A tryptophan sits in a loop at one edge of this binding site, which also takes in isoleucines, a phenylalanine and a short run of acidic residues. The target is the AbiEi antitoxin of a type IV toxin-antitoxin system from Pseudomonadota, and its partner here is a 72-residue minibinder. All structures and outcomes below are computed, not measured, and real binding may differ.

Target: MTKLEAIRKLQALSRQGRTVFLLRDLQKIFPEDSPVALKAGLKRLIDEEILCRPVKGVYANIFSPKDSYLLERVVKAMRRGEYNYVSLESALSAYGIISQIPVDRLTVMTTGRGGEYPTPWGTIELTHTHRTILDILDATVETQSPLKQATPATAIRDLRRVGRNTHLMELKEE

Starting binder: SEEERRYAAAEVRIEELKAEIRAAETEAERFRLVDEIRELARSVGMPEDRRENVMGSAYLVLLDALEEAEFN

Backbone model:
């Protein structure tokens, strides 16, 4: 693909709300490129700051909204097909249960692989959960975010299970 | 801070370059001006997230200018 064709396609997709992609998504968007040619083309788009790659295998276009949910969109792409929900410090901070404001850090429970992923917009912390899907559905609520959010009780239990920062909660000890 | 003043000064120049993108007569000159914006932002050591905002705005100006030229 040419640079102009790529910019035009990415802007059109952005107007449709599609701004974060996996490599396989980009192969469908640019189907005439071979896999090798696509990766070379994506490298050029990154070098020219039309795309960025906040984490391995995930791409965000330059037109992505820089709102408070950009990291959640990245997580959704990173763990596509898994159940992912905001929990731990991020959820507790959102409820006002802990007084400390998280410093550019998003804490997410996932049925997928855990890990810590720095990005230009903050650090993504993924923690694996063994919760069943039914338990996750009962333990989370919809929000304005692309990811579901743990209830306060679930966020507390998740934090206790991982064994950190429990002293920051205003709740009594067990 | 000195870094913030340096970035702000570059952003003033970048707004001038965006106006030049709109005034340019050829596609090649418009892309050259986008390149100039990118190089300026890099040269002053602008943080990656700030550069992304600058470049997103520049590419939107480019697209608007190209669409307007095609209409005429």

The binder meets the target through its second and third helices. Each variant is built on the running best, initially the starting binder, and compared with it.

In helix 2, binder Glu27 grazes target Leu4, while in helix 3, binder Arg51 forms a salt bridge with target Glu49. Do Glu27Arg and Arg51Val improve complementarity at the interface?

Result: No, predicted binding worsens sharply, and the binder cannot be placed reliably. Losing the salt bridge is a plausible cause, though the two changes cannot be separated.

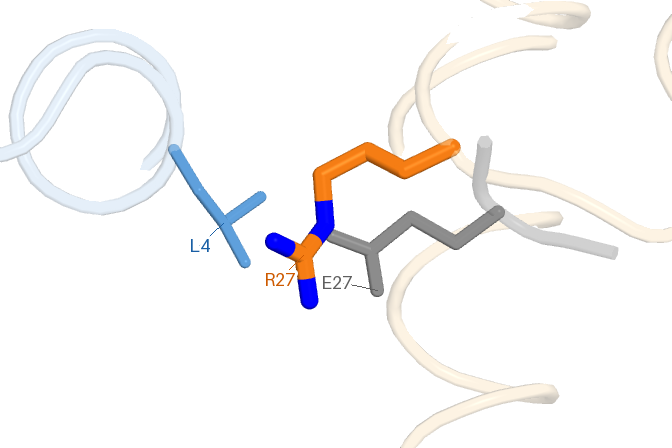
Glu27Arg beside target Leu4, with the old side chain gray, the new one orange and the target blue. The close-ups each come from a single predicted structure, whose polar contacts are dashed; the discussion ignores those that don't recur across predictions.

Binder Asp35, in helix 2, has no steady partner, while binder Glu52, in helix 3, rests against target Ile62 and Trp121 and hydrogen-bonds to the latter. Is binding lost with Asp35Pro and Glu52Asp?

Result: Yes, modelled binding declines steeply, leaving no trustworthy complex. Proline may disrupt the helix, and the shorter aspartate may fall short of the tryptophan.

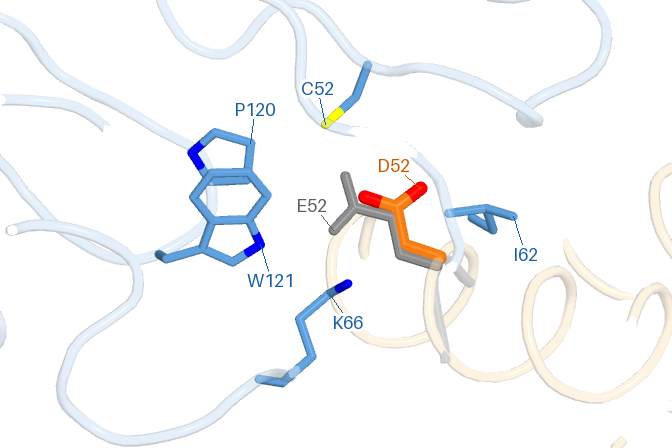
Glu52Asp laid onto the earlier pose, near target Ile62 and Trp121.

Binder Met55, in helix 3, lies against target Glu49 and Ile62. What happens to affinity with Met55Arg?

Result: Predicted affinity falls a long way, and the binder's position becomes uncertain. Despite the nearby glutamate, a charged group probably fits poorly against the isoleucine.

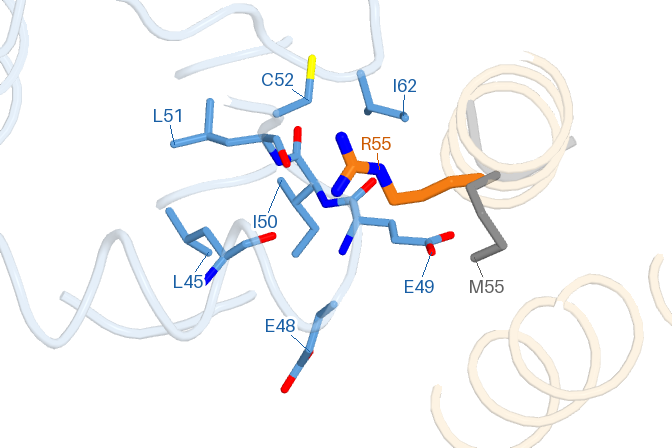
Met55Arg laid onto the earlier pose, near target Glu49, Ile50 and Ile62.

Further along helix 3, binder Leu63 touches target Ile7, Gln11 and Phe63. Would Leu63Ile leave binding unaffected?

Result: No, binding is expected to drop. Isoleucine keeps the same partners, so the contacts do not explain the loss, although branching near the backbone may suit the helix less well.

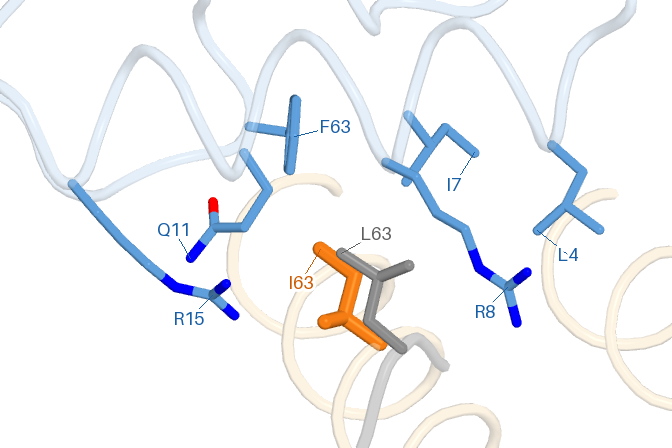
Leu63Ile with target Ile7, Gln11 and Phe63.

Binder Asp49, early in helix 3, only brushes target Pro120 and Trp121. Does Asp49Ala improve the fit?

Result: Yes, predicted binding improves, and Asp49Ala joins the running best. The alanine settles against target Pro120, and binder Glu52 gains contact with target Cys52. The proline and tryptophan rings likely prefer an uncharged neighbour.

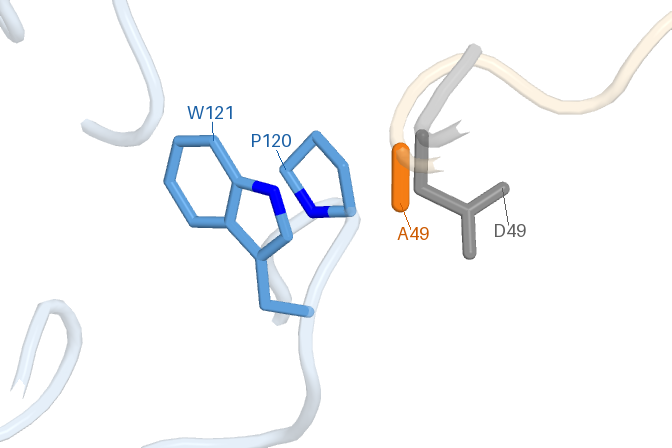
Asp49Ala beside target Pro120 and Trp121.

In helix 3, binder Glu48 touches target Pro120. Binder Tyr59 nestles among target Ile7, Ile50 and Phe63 and hydrogen-bonds to the backbone of the target's own Glu48. Is binding lost with Glu48Arg and Tyr59Phe in the binder?

Result: Yes, computed binding declines sharply. Both new residues keep their packing, but phenylalanine lacks the hydroxyl for the hydrogen bond. That loss, the charge reversal or both could be responsible.

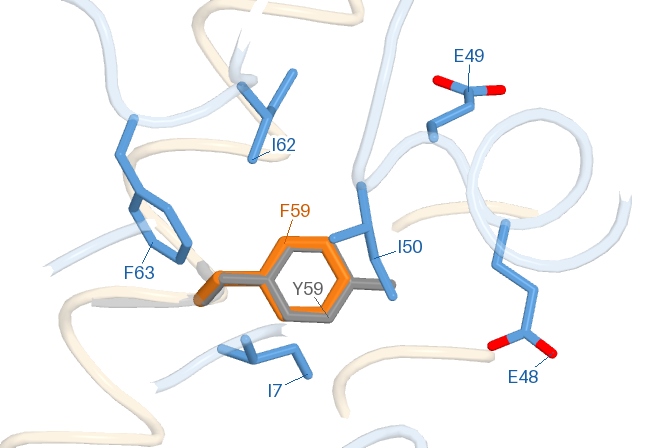
Tyr59Phe among target Ile7, Glu48, Ile50 and Phe63.

Binder Arg42, in helix 2, hydrogen-bonds to the backbone of target Asp47 and pairs with target Glu49. What happens to affinity when Arg42Asn is combined with Tyr59Trp, at the tyrosine just described?

Result: Predicted affinity falls steeply, and no dependable pose emerges. Asparagine is probably too short to replace the arginine, and tryptophan may crowd the tyrosine's space.

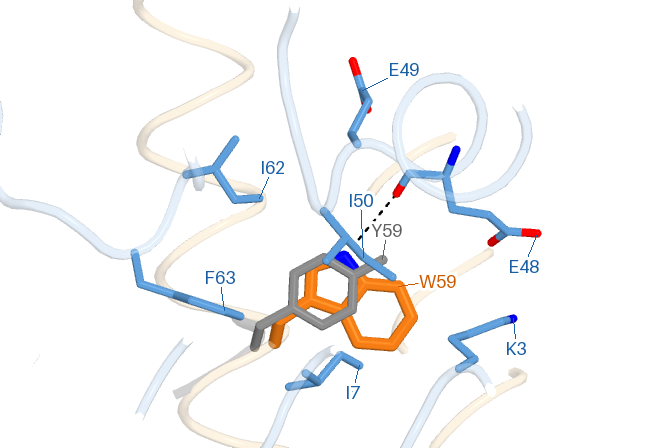
Tyr59Trp with target Ile7, Ile50, Ile62 and Phe63.

Binder Arg38, in helix 2, lies along target Glu48 and Glu49, hydrogen-bonding to the former's backbone, and binder Ala49 touches target Pro120. Is it true that Arg38Lys and Ala49Lys would leave binding unaffected?

Result: No, modelled binding drops greatly. Binder Lys38 forms a salt bridge with target Glu48 but loses the backbone bond and the contact with target Glu49. Binder Lys49 merely grazes target Trp121, and binder Glu52 leaves target Cys52. The new charge pair apparently cannot offset these losses.

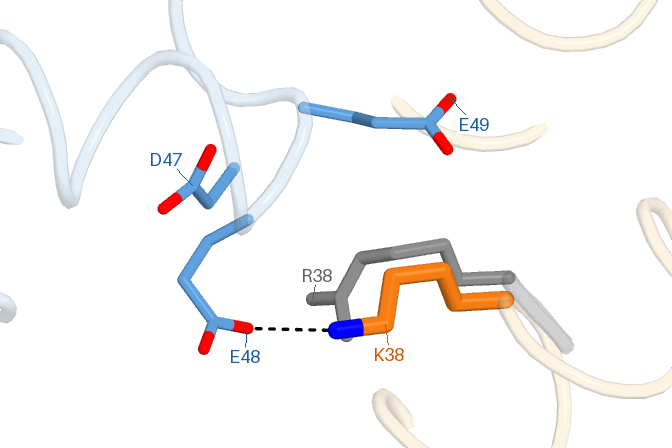
Arg38Lys beside target Asp47, Glu48 and Glu49.

Binder Asp64 and Phe71, late in helix 3, make no lasting contact with the target. Do Asp64Gln and Phe71Leu make the binder a better match?

Result: Yes, predicted binding improves, and both changes are carried forward. Neither new residue engages the target steadily, so the contacts leave this gain unexplained.

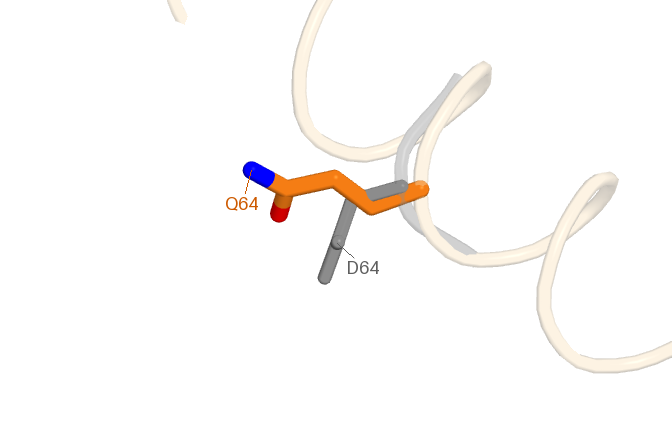
Asp64Gln, with no target residue close enough to be drawn.

Binder Gly56, in the middle of helix 3, is just within reach of target Ile62 and Phe63. Is binding lost with Gly56Met?

Result: No, predicted binding is roughly preserved. Methionine rests against both residues, yet the added contact brings no clear benefit, and the running best keeps glycine.

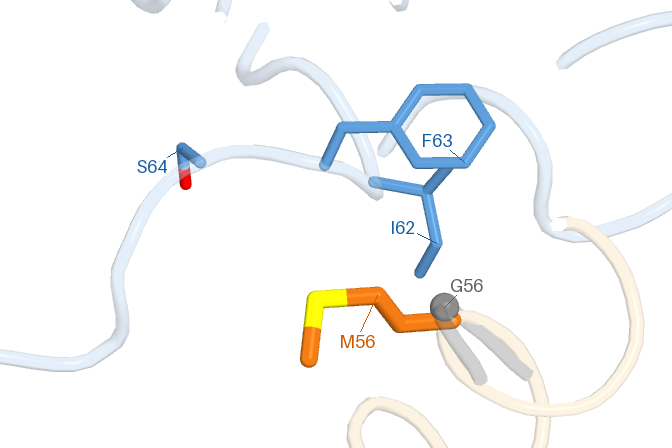
Gly56Met near target Ile62, Phe63 and Ser64.

In the running best, binder Ala49 now only skims target Pro120 and Trp121, while binder Glu52 still touches target Ile62 and hydrogen-bonds to Trp121. What happens to affinity when Ala49Met and Glu52Phe are introduced?

Result: Computed affinity rises, and this variant becomes the running best. The methionine meets target Leu70 and Trp121. The phenylalanine contacts both of those, plus target Cys52, Asn61, Ile62, Ser64 and Lys66, and binder Tyr59 regains a contact with target Ile62. Covering this largely nonpolar patch seems to outweigh the lost hydrogen bond, though the credit belongs to the pair.

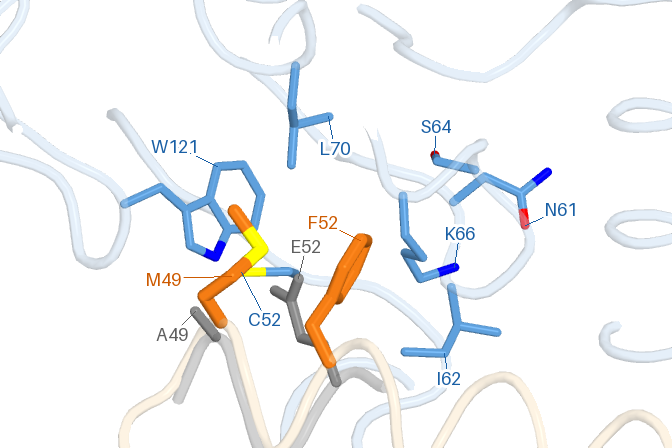
Glu52Phe and Ala49Met with target Cys52, Ile62, Leu70 and Trp121.

Binder Phe52 now occupies that patch, and binder Arg38 still holds the backbone of target Glu48. Would Arg38Lys and Phe52Tyr leave binding unaffected?

Result: No, binding is predicted to drop. The tyrosine hydrogen-bonds to target Ser64 and the backbone of target Asn61, while the lysine touches target Glu48 and Glu49 without the backbone bond. Both variants with lysine here lose that bond and fare worse, suggesting it matters, but burying a hydroxyl may also carry a cost.

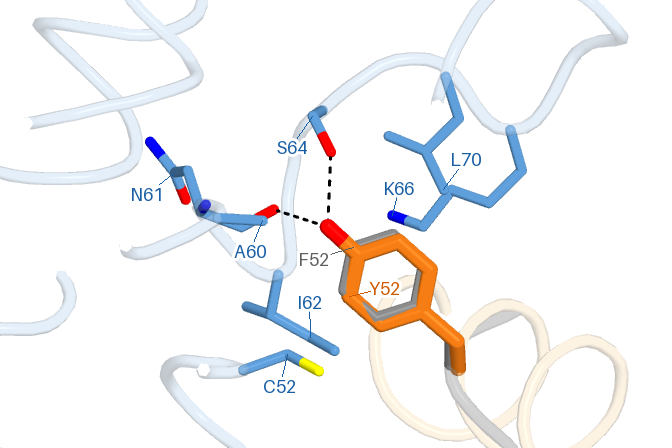
Phe52Tyr among target Asn61, Ile62, Ser64 and Leu70.

Binder Arg42 continues to link the backbone of target Asp47 with the charge of target Glu49. Does Arg42Tyr improve complementarity?

Result: No, modelled binding worsens. Tyrosine touches and hydrogen-bonds to target Glu49, but the salt bridge and backbone bond are gone. Binder Arg38 also loses its backbone bond, and binder Met49 parts from target Leu70. This acidic stretch probably favors a long, positive side chain.

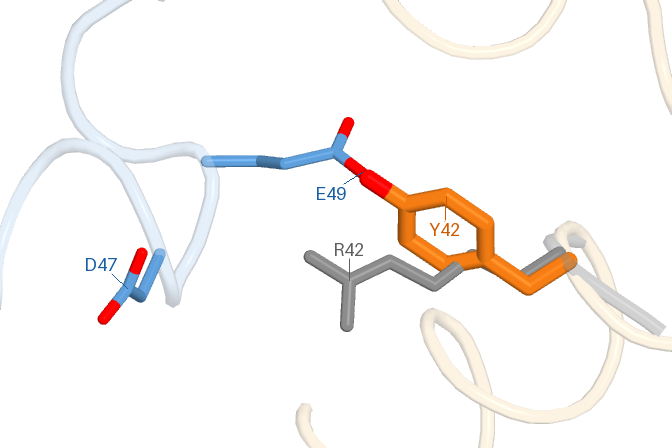
Arg42Tyr beside target Asp47 and Glu49.

Binder Asn53, in helix 3, leans on target Lys66. Is binding lost with Asn53Asp?

Result: No, expected binding stays about the same, and the change is not kept. Aspartate touches the lysine without forming a salt bridge, which may be why the added charge makes little difference.

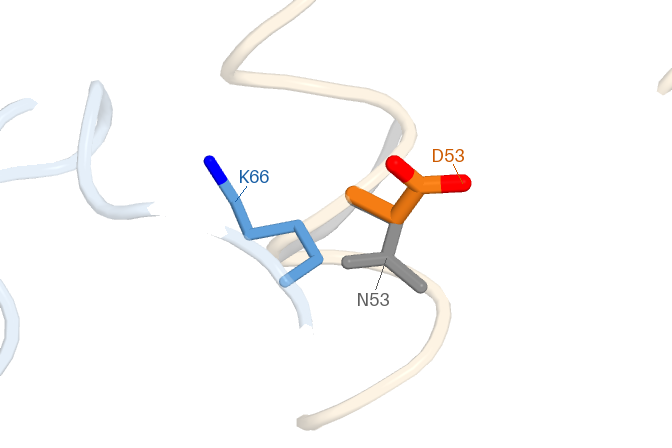
Asn53Asp next to target Lys66.

Binder Met55 touches target Glu49 and Ile62, while binder Tyr59 spans target Ile7, Ile50, Ile62 and Phe63 and retains its backbone bond. What happens to affinity with Met55Arg and Tyr59Asn?

Result: Predicted affinity falls sharply, with no reliable placement of the binder. Met55Arg is already damaging alone, and removing the aromatic ring likely strips more packing from the centre.

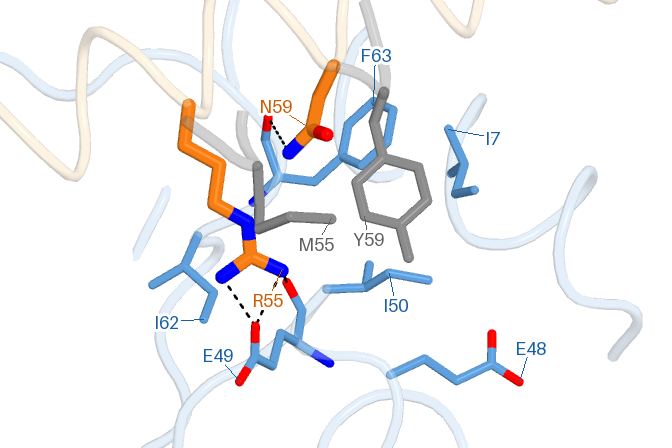
Tyr59Asn and Met55Arg with target Ile7, Glu49, Ile62 and Phe63.

Binder Arg38 lies against target Glu48 and Glu49, and binder Met49 against target Leu70 and Trp121. Is it true that Arg38Asn and Met49Val would leave binding unaffected?

Result: No, computed binding drops steeply, and the arrangement of the complex is uncertain. Both replacements are shorter and may fail to reach the old partners.

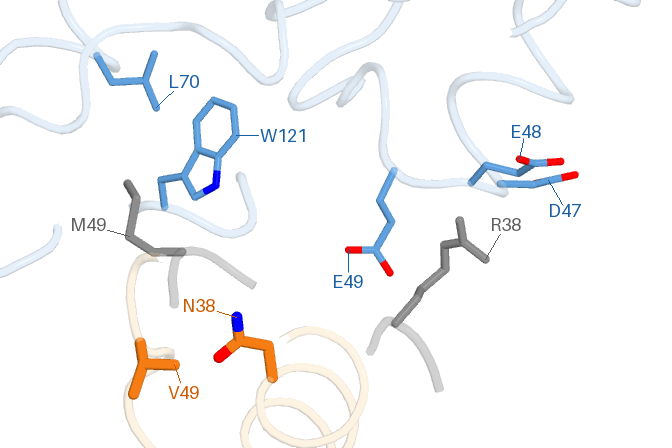
Arg38Asn and Met49Val laid onto the earlier pose, with target Glu48, Glu49, Leu70 and Trp121.

Binder Glu27 brushes target Leu4, and binder Leu62, in helix 3, lightly touches target Ile7. Do Glu27Val and Leu62Arg improve the fit?

Result: No, predicted binding worsens greatly. The valine has no steady partner and the arginine only grazes target Leu4. Such small shifts do not explain the loss, which might instead reflect disturbed packing within the binder.

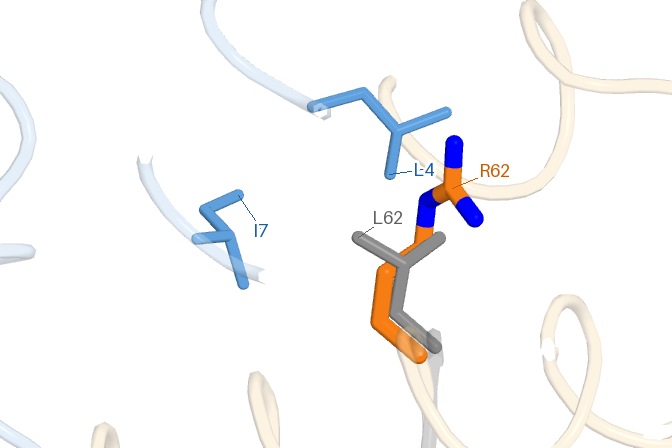
Leu62Arg near target Leu4 and Ile7.

The best design overall carries Asp49Met, Glu52Phe, Asp64Gln and Phe71Leu. It is predicted to bind far better than the start, with a confidently modelled interface.

Final binder: SEEERRYAAAEVRIEELKAEIRAAETEAERFRLVDEIRELARSVGMPEMRRFNVMGSAYLVLLQALEEAELN

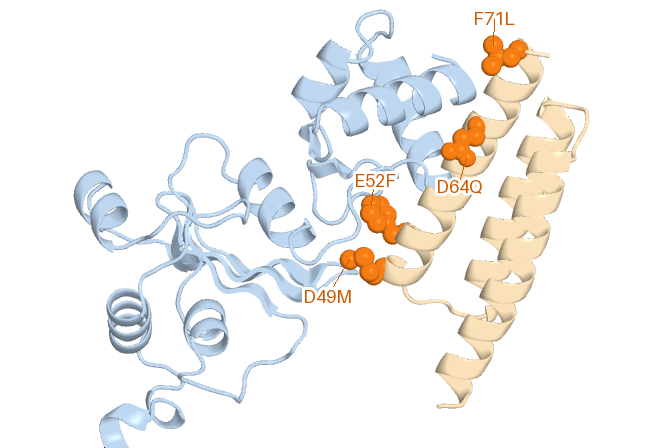
The final complex, with the target pale blue, the binder pale orange and side chains that differ from the start as orange spheres.

For this target, the predictions favor a nonpolar centre, with binder Met55, Tyr59 and Leu63 covering target Ile7, Ile50, Ile62 and Phe63, and the tyrosine hydroxyl reaching the target backbone. They also favor large nonpolar side chains around target Trp121 and Leu70, supplied together by binder Met49 and Phe52.

Along target Asp47 to Glu49, the preferred partners are arginines at binder positions 38, 42 and 51, though only position 42 is tested alone. Binder Phe31 and Leu66 against target Leu4, and binder Glu70 paired with target Arg8, round out the interface but are never varied.

The predictions argue against arginine at binder position 55, isoleucine at 63 and tyrosine at 42. More tentatively, they discourage charge at 49, replacing Tyr59 or shortening the three arginines. An extra contact or hydrogen bond does not by itself ensure better predicted binding.